Interviewer: How does a small helical protein grip a surface where greasy side chains lie among acidic ones? It has to cover the former without stranding the latter away from water. That is the problem at this largely helical site on inorganic pyrophosphatase from Bacillota.

The target sequence is: MNRPGEPLVVEATIEIPRGSSNKYEYDRHTGDFRLDRVLYSPIHYPTDYGFIPHTLTEDGDELDIMVMISKSTFPGCRVQARVLGALEMTDEKGKDIKILAAAVRDPRMDRYSDIGDVGRHTLKEIEYFFNIYKDLEEKKTIVNGWRDRAFAESAVLESRLQPAIHEAVDLSPQPEDIHELPH

The starting binder, 93 residues long, is: RKKKLKKAIETIDPAEDLFKAYKKYYKLYKKNKGNKEYKSYYESLKYFLSLSFKRRYKAFKKIIKKDPKSKKAKKGFKKIKKLYKEFKKFIKQ

The predicted pose of the binder on its target:
Amino acid sequence: MNRPGEPLVVEATIEIPRGSSNKYEYDRHTGDFRLDRVLYSPIHYPTDYGFIPHTLTEDGDELDIMVMISKSTFPGCRVQARVLGALEMTDEKGKDIKILAAAVRDPRMDRYSDIGDVGRHTLKEIEYFFNIYKDLEEKKTIVNGWRDRAFAESAVLESRLQPAIHEAVDLSPQPEDIHELPH
Amino acid sequence: RKKKLKKAIETIDPAEDLFKAYKKYYKLYKKNKGNKEYKSYYESLKYFLSLSFKRRYKAFKKIIKKDPKSKKAKKGFKKIKKLYKEFKKFIKQ
């Protein structure tokens, strides 16, 4: 558990580099990155974007993360990122949380420790992107607003506990286990 | 199957640590009600723990049903029930 005033650092797996209109996705069955689609609008991802490995949210996917970094990376890049806050939104699957973080190994990002340190226009650009990025796909999204570092860190820490629970619940009976009869 | 159960049981201590952190930030907030950071940690941990304890209780109940002879699973479930009961009492204060 992180101490008060000491931001949580996570390792992100980047799927989509900042500036890309190609929505790359990690395919867990093959271990490859695949093009899910090219965005339908003339827009691009405003940050590096991916997921935090070994997490699970209610929609069945890993927790999403946006990484502020001076130079875009590439699909599959592992980036150490300091948690700053979170974007809350609603999409066709329900409520969604996207972590905003800053790359630890980029000294130009050292000034960021909480959502309040991020420029207002930068936050508005991210909001705008997620409000409209599925409009031409005929899917609605609504950005609900930004939450601070404590909220984002709490979301990360809780989501890290879920994969092991989920896997244990979804076990199918083994043939040996079927031999046990009710009393 | 047993490997997945062991990993699930191993999450109990980190879950208890999150509950301890919640209680710690609650005490820090009560001592300094002007501290926005302590308030935010207290409220955020309360929110996520409220969602998580109910899910964890249900999950362990299912795990016990699938492996009723496991002493480790029963012990883990007992600990989760105690933590969840303590959490519910604490948030009502």

Designer: Every structure and outcome here is a computed prediction about the interface, with nothing measured. Each mutant is compared with the parent, meaning the best design up to that point.

Interviewer: In the binder's first helix, Pro14 rests against the target's Leu161. What does proline 14 to tryptophan do?

Designer: By the model, it makes binding less likely. Tryptophan still touches Leu161, and the binder's Tyr41 gains a hydrogen bond to the target's Arg149. The large ring finds no extra partner, so its bulk may be awkward here.

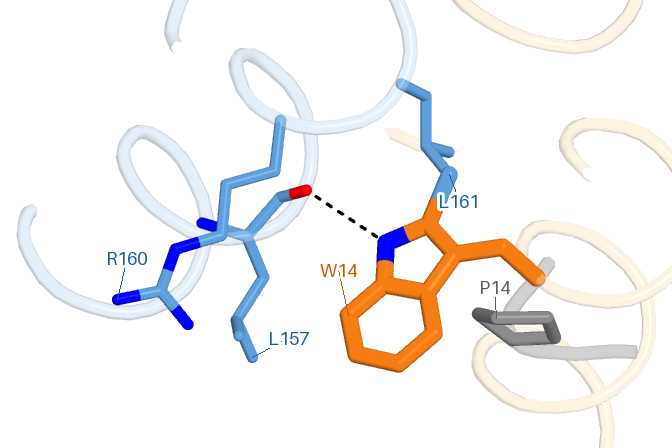
Proline 14 to tryptophan near the target's Leu157, Arg160 and Leu161, with the old side chain gray, the new one orange and target residues blue. Throughout, dashed lines are the polar contacts of just the one model drawn; some don't hold up in repeat predictions, and the text doesn't count them.

Interviewer: The binder's Arg55, in the second helix, forms a salt bridge with the target's Glu58. And arginine 55 to methionine?

Designer: That mutant is predicted to be less likely to bind. Methionine touches the target's Leu56 instead. It keeps much of arginine's reach but has no charge, so the lost salt bridge is the probable cost.

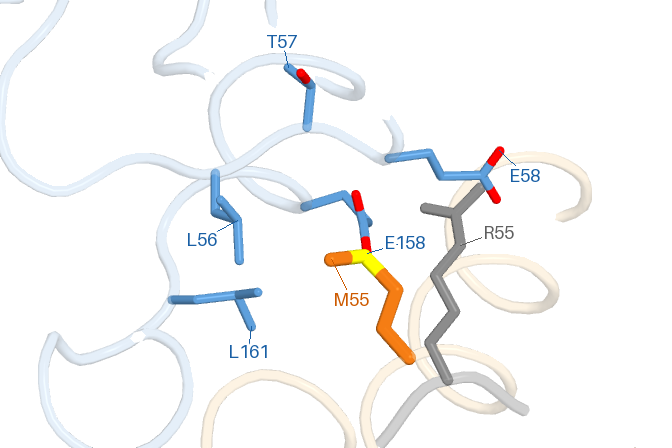
Arginine 55 to methionine, with the target's Leu56, Glu58 and Glu158.

Interviewer: Further along that helix, Ile63 meets the target's Ala168 and Val169. What about isoleucine 63 to tyrosine?

Designer: The modelled chance of binding hardly moves. Tyrosine keeps no lasting contact, but the binder shifts and makes others, including Lys24 against the target's Pro4. Those gains may offset the losses.

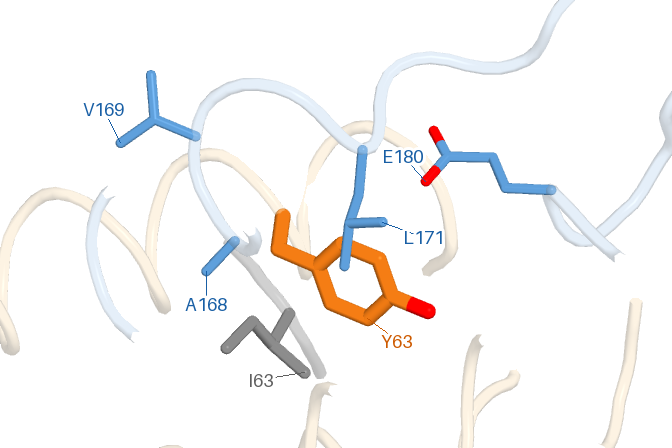
Isoleucine 63 to tyrosine beside the target's Ala168, Val169 and Leu171.

Interviewer: Ser44, also in the second helix, lies against the target's Phe151 and hydrogen-bonds to its backbone. Suppose we change serine 44 to leucine.

Designer: Binding becomes far less likely by the model, which finds no convincing placement for the binder. Serine can approach a backbone closely. Leucine probably needs too much room, and its side chain cannot hydrogen-bond.

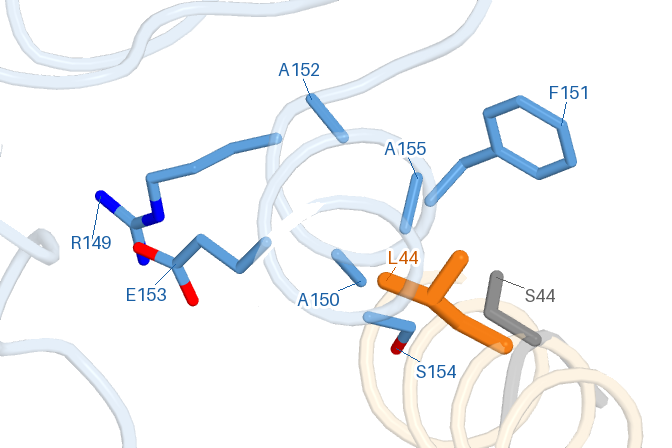
Serine 44 to leucine, laid onto the parent's pose near the target's Ala150, Phe151 and Ser154.

Interviewer: At the binder's tip, Arg1 touches the target's Leu171. How does arginine 1 to methionine fare?

Designer: It is about as likely to bind as the parent, the model says. Methionine settles on no target residue, which suggests that this terminal contact contributes little.

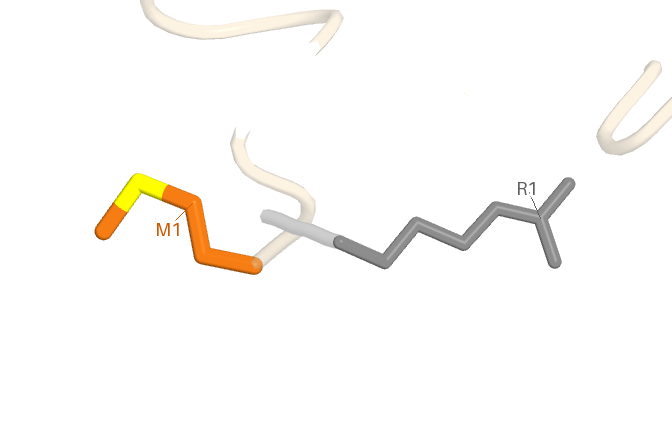
Arginine 1 to methionine, with the old binder laid onto the new pose and no target residue near enough to draw.

Interviewer: Arg56, in the second helix, leans on the target's Ile165. What follows from arginine 56 to histidine?

Designer: The model finds this mutant more likely to bind, and it becomes the parent. The binder shifts, yet histidine holds no consistent target contact, so the contacts do not explain the gain. Possibly a shorter, mostly neutral side chain is easier to accommodate near this hydrophobic stretch.

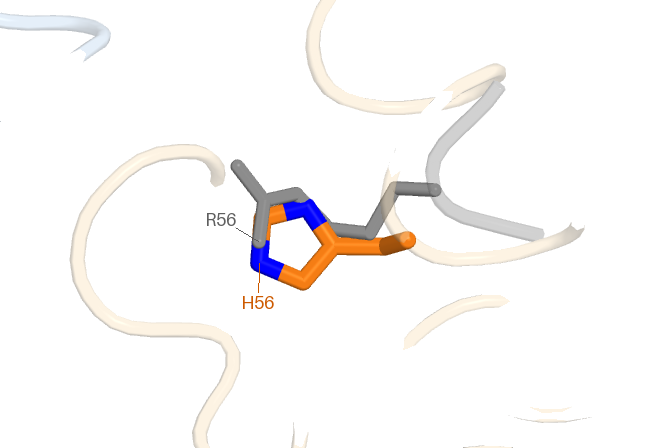
Arginine 56 to histidine, with the old binder laid onto the new pose and no target residue within drawing range.

Interviewer: In this parent, the second helix's Leu45 sits against the target's Ser154. And leucine 45 to histidine?

Designer: Predicted binding is less likely. Histidine keeps that contact and adds a hydrogen bond to Ser154, while the binder moves. A new hydrogen bond need not repay the cost of taking polar groups out of water, and leucine may simply fit better.

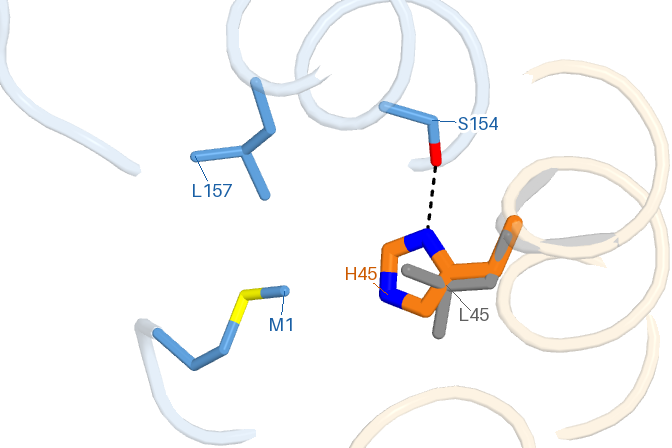
Leucine 45 to histidine, with the target's Met1, Ser154 and Leu157.

Interviewer: Lys24, in the first helix, contacts the target's Pro4. What if we reverse its charge, lysine 24 to glutamate?

Designer: That leaves the binder less likely to bind, by the model. It shifts, and glutamate only grazes Pro4. Lysine's longer hydrocarbon stem may cover proline better, and added negative charge may be unwelcome near an acidic target.

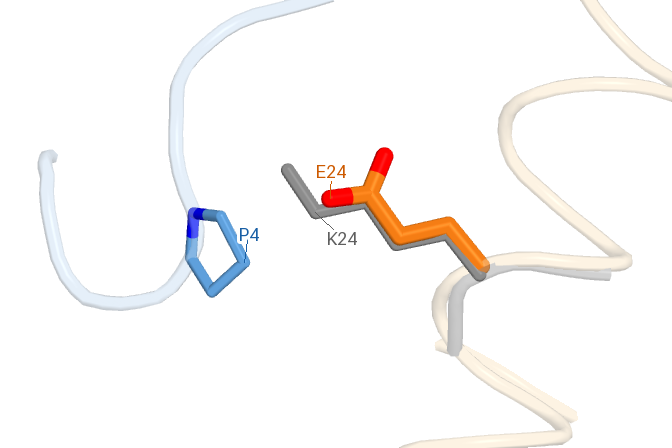
Lysine 24 to glutamate next to the target's Pro4.

Interviewer: Phe48, in the second helix, touches the target's Ile97, Phe151, Ser154, Ala155 and Glu158. How about phenylalanine 48 to serine?

Designer: The predicted likelihood of binding falls sharply, and no reliable arrangement of the complex emerges. The ring appears to be a hydrophobic anchor, filling a space that serine is too small and polar to occupy.

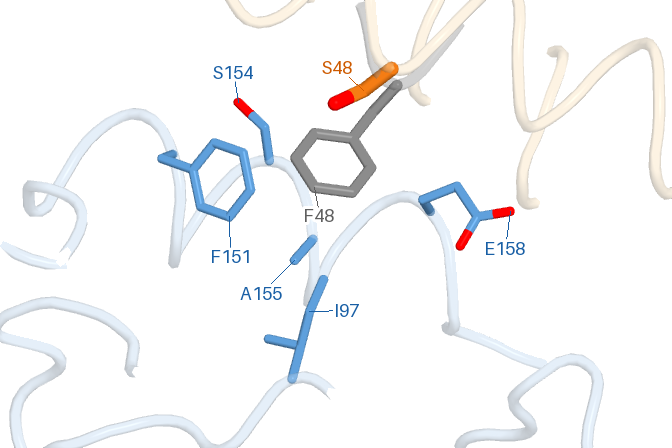
Phenylalanine 48 to serine, laid onto the parent's pose among the target's Ile97, Phe151, Ser154, Ala155 and Glu158.

Interviewer: On the same helix, Tyr41 lies against the target's Met1, Ala150 and Glu153, hydrogen-bonding to Arg149 and Glu153. What does tyrosine 41 to glutamine give?

Designer: It gives a mutant much less likely to bind, according to the model. In a shifted pose, glutamine still touches Met1 and Ala150 but hydrogen-bonds to the target's Ser154 instead. Tyrosine's broad ring and distant hydroxyl seem to do a double job that glutamine cannot.

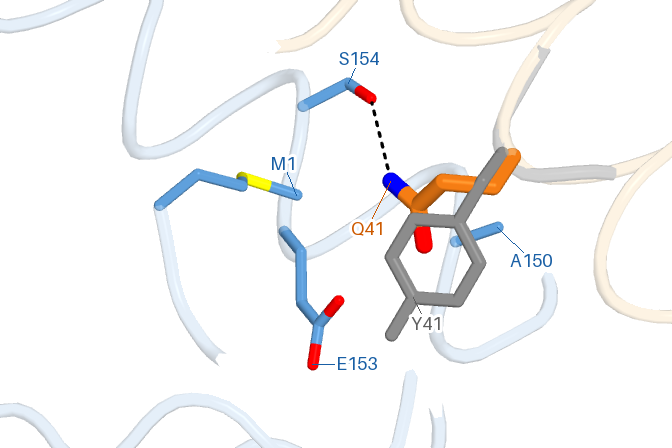
Tyrosine 41 to glutamine, with the target's Met1, Ala150, Glu153 and Ser154.

Interviewer: In the first helix, Leu18 meets the target's Leu157 and Glu158. And leucine 18 to threonine?

Designer: The model rates binding as less likely. Threonine loses steady contact and the binder moves. Although its Arg55 gains a hydrogen bond to the target's Gln162, that apparently does not replace leucine's hydrophobic reach.

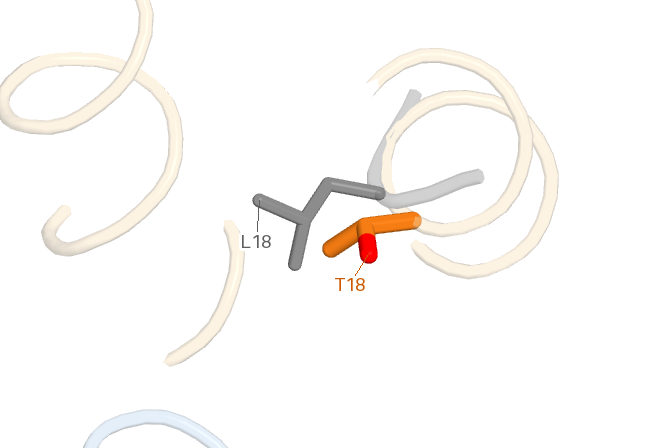
Leucine 18 to threonine, with the old binder laid onto the new pose and no target residue close enough to show.

Interviewer: Ser52, in the second helix, just brushes the target's Glu158. What happens with serine 52 to glutamate?

Designer: This one is far less likely to bind, and the model cannot place it with confidence. A larger, negative side chain would probably crowd and repel Glu158. A faint contact can still mark a restrictive position.

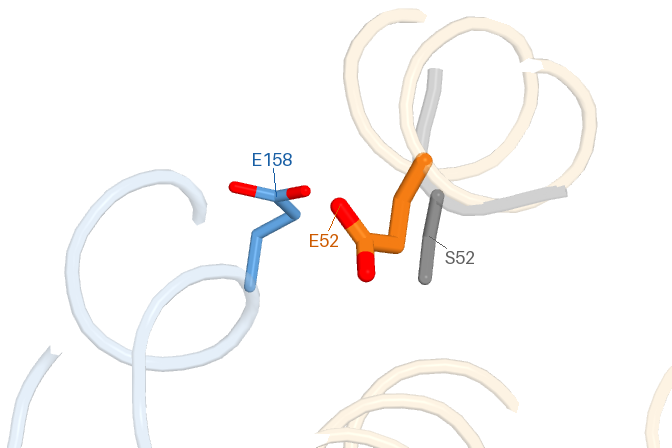
Serine 52 to glutamate, laid onto the parent's pose beside the target's Glu158.

Interviewer: The parent's Arg55 now touches the target's Glu58, hydrogen-bonds to the Leu56 backbone and forms a salt bridge with Glu158. What about arginine 55 to leucine?

Designer: By the model, binding is much less likely. The binder shifts, and leucine touches only the target's Gln162. As with methionine, an uncharged, greasy side chain seems a poor match for these acids.

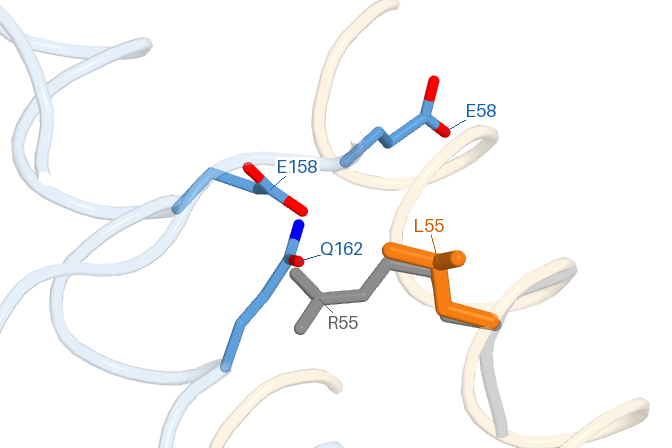
Arginine 55 to leucine, with the target's Glu58, Glu158 and Gln162.

Interviewer: Lys31, in the first helix, has no regular partner on the target. And lysine 31 to threonine?

Designer: Binding is predicted to be about equally likely. The pose changes, but threonine finds no partner either, consistent with a position outside the interface.

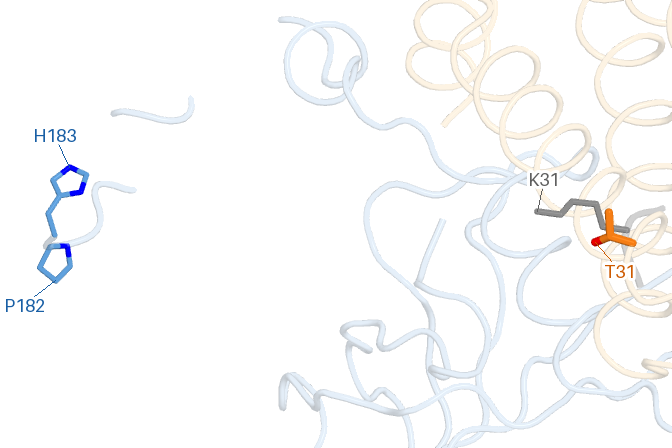
Lysine 31 to threonine, with the target's Pro182 and His183.

Interviewer: In the current parent, Pro14 lies against the target's Glu158. What does proline 14 to glycine do?

Designer: Binding becomes more likely by the model, and this mutant takes over as parent, keeping His56. Glycine scarcely reaches the target's Leu161, but the binder resettles: Thr11 meets the target's Ile165, and Leu51 meets its Glu58 and Glu158. Taken with the tryptophan result, this suggests that less bulk here lets neighbours approach.

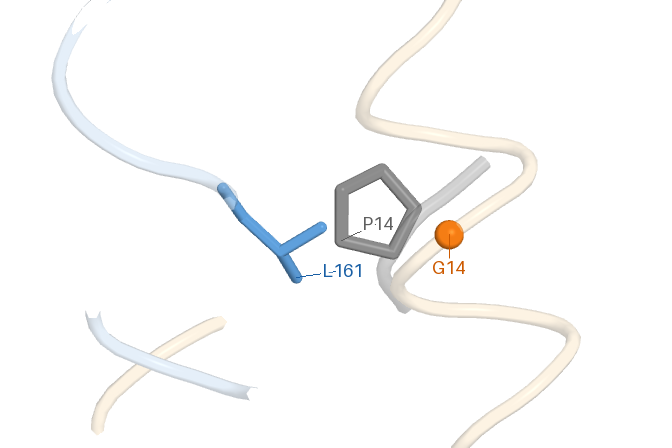
Proline 14 to glycine near the target's Leu161, with the old binder laid onto the new pose.

Interviewer: Glu37, in the second helix, forms a salt bridge with the target's Arg149. How does glutamate 37 to glutamine compare?

Designer: The model sees little change in the likelihood of binding. Glutamine gives up the bridge and skims the target's Asp114, while the binder's Lys66 gains contact with the target's Ser172. The bridge may be exposed enough that water weakens its contribution.

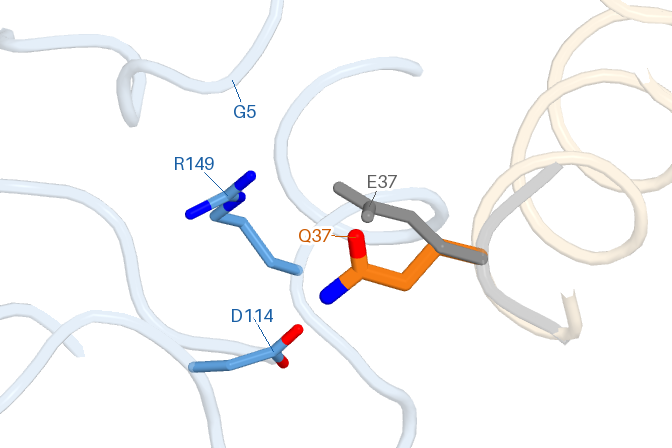
Glutamate 37 to glutamine, with the target's Gly5, Asp114 and Arg149.

Interviewer: Asp17, in the first helix, makes no lasting target contact. What about aspartate 17 to leucine?

Designer: It is predicted to be far less likely to bind, with no dependable pose. The contacts offer no explanation. Aspartate might support the binder's own structure near the start of this helix.

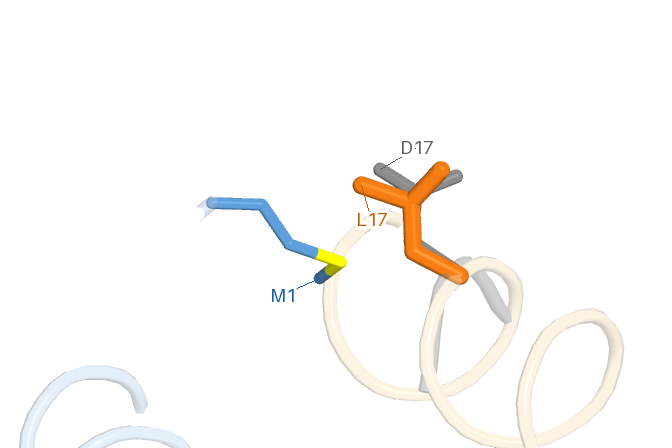
Aspartate 17 to leucine, laid onto the parent's pose near the target's Met1.

Interviewer: The binder's Leu18 now rests on the target's Leu157. And leucine 18 to arginine?

Designer: The modelled chance of binding drops steeply. Arginine keeps Leu157 and forms a salt bridge with the target's Glu158. However, the binder's Phe48 loses the target's Ile97, and its Leu51 loses Glu58 and Glu158, so the new bridge may come at the expense of packing. Both substitutions here point to a preference for leucine's size and hydrophobicity.

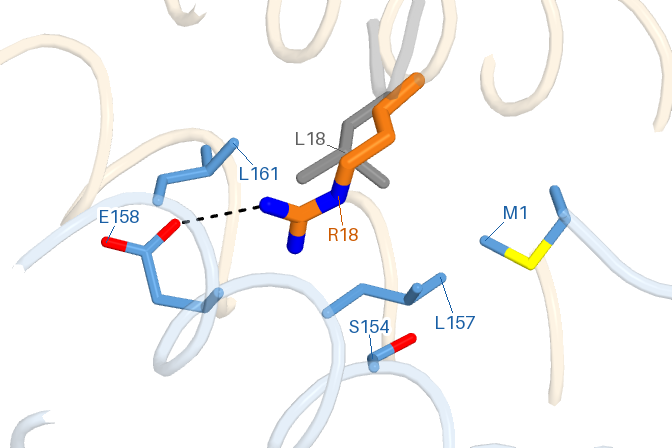
Leucine 18 to arginine, with the target's Leu157, Glu158 and Leu161.

Interviewer: Which design comes out best overall?

Designer: The one carrying arginine 56 to histidine and proline 14 to glycine. By the model, it is far more likely to bind than the starting binder. Its interface is confidently predicted, and His56 now lies against the target's Leu161 and Ile165.

Its sequence is: RKKKLKKAIETIDGAEDLFKAYKKYYKLYKKNKGNKEYKSYYESLKYFLSLSFKRHYKAFKKIIKKDPKSKKAKKGFKKIKKLYKEFKKFIKQ

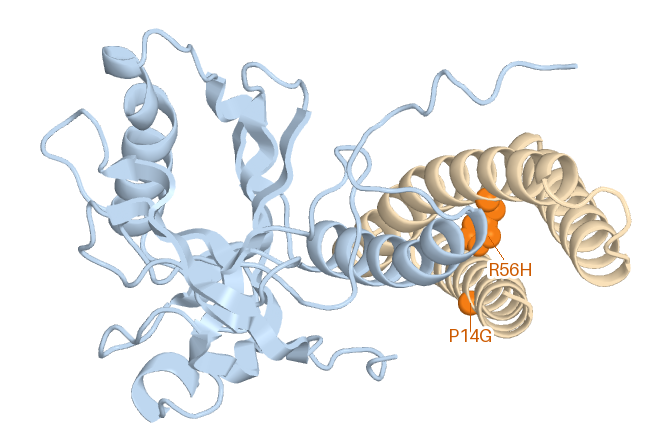
The whole final complex, with the target pale blue, the binder pale orange and the changed side chains as orange spheres.

Interviewer: So what does this target want from a binder?

Designer: The predictions favor an interface carried by the binder's second helix. Phe48 supplies a large hydrophobic ring beside the target's Ile97 and Phe151. Tyr41 combines packing with a hydrogen bond to the target's Glu153, and Arg55 brings positive charge to the target's Glu58 and Glu158. Between them, binder positions 44 and 52 suit a small serine, while 45 prefers leucine and 56 does better with histidine than arginine. In the first helix, the model favors glycine at 14, leucine at 18 against the target's Leu157, and keeping Asp17 and Lys24.

Binder positions 1, 31, 37 and 63 tolerate the substitutions tried. The predictions argue against bulk at 14 or 44, an acid facing the target's Glu158, removing the charge at 55, and trading hydrophobic packing for a new polar bond.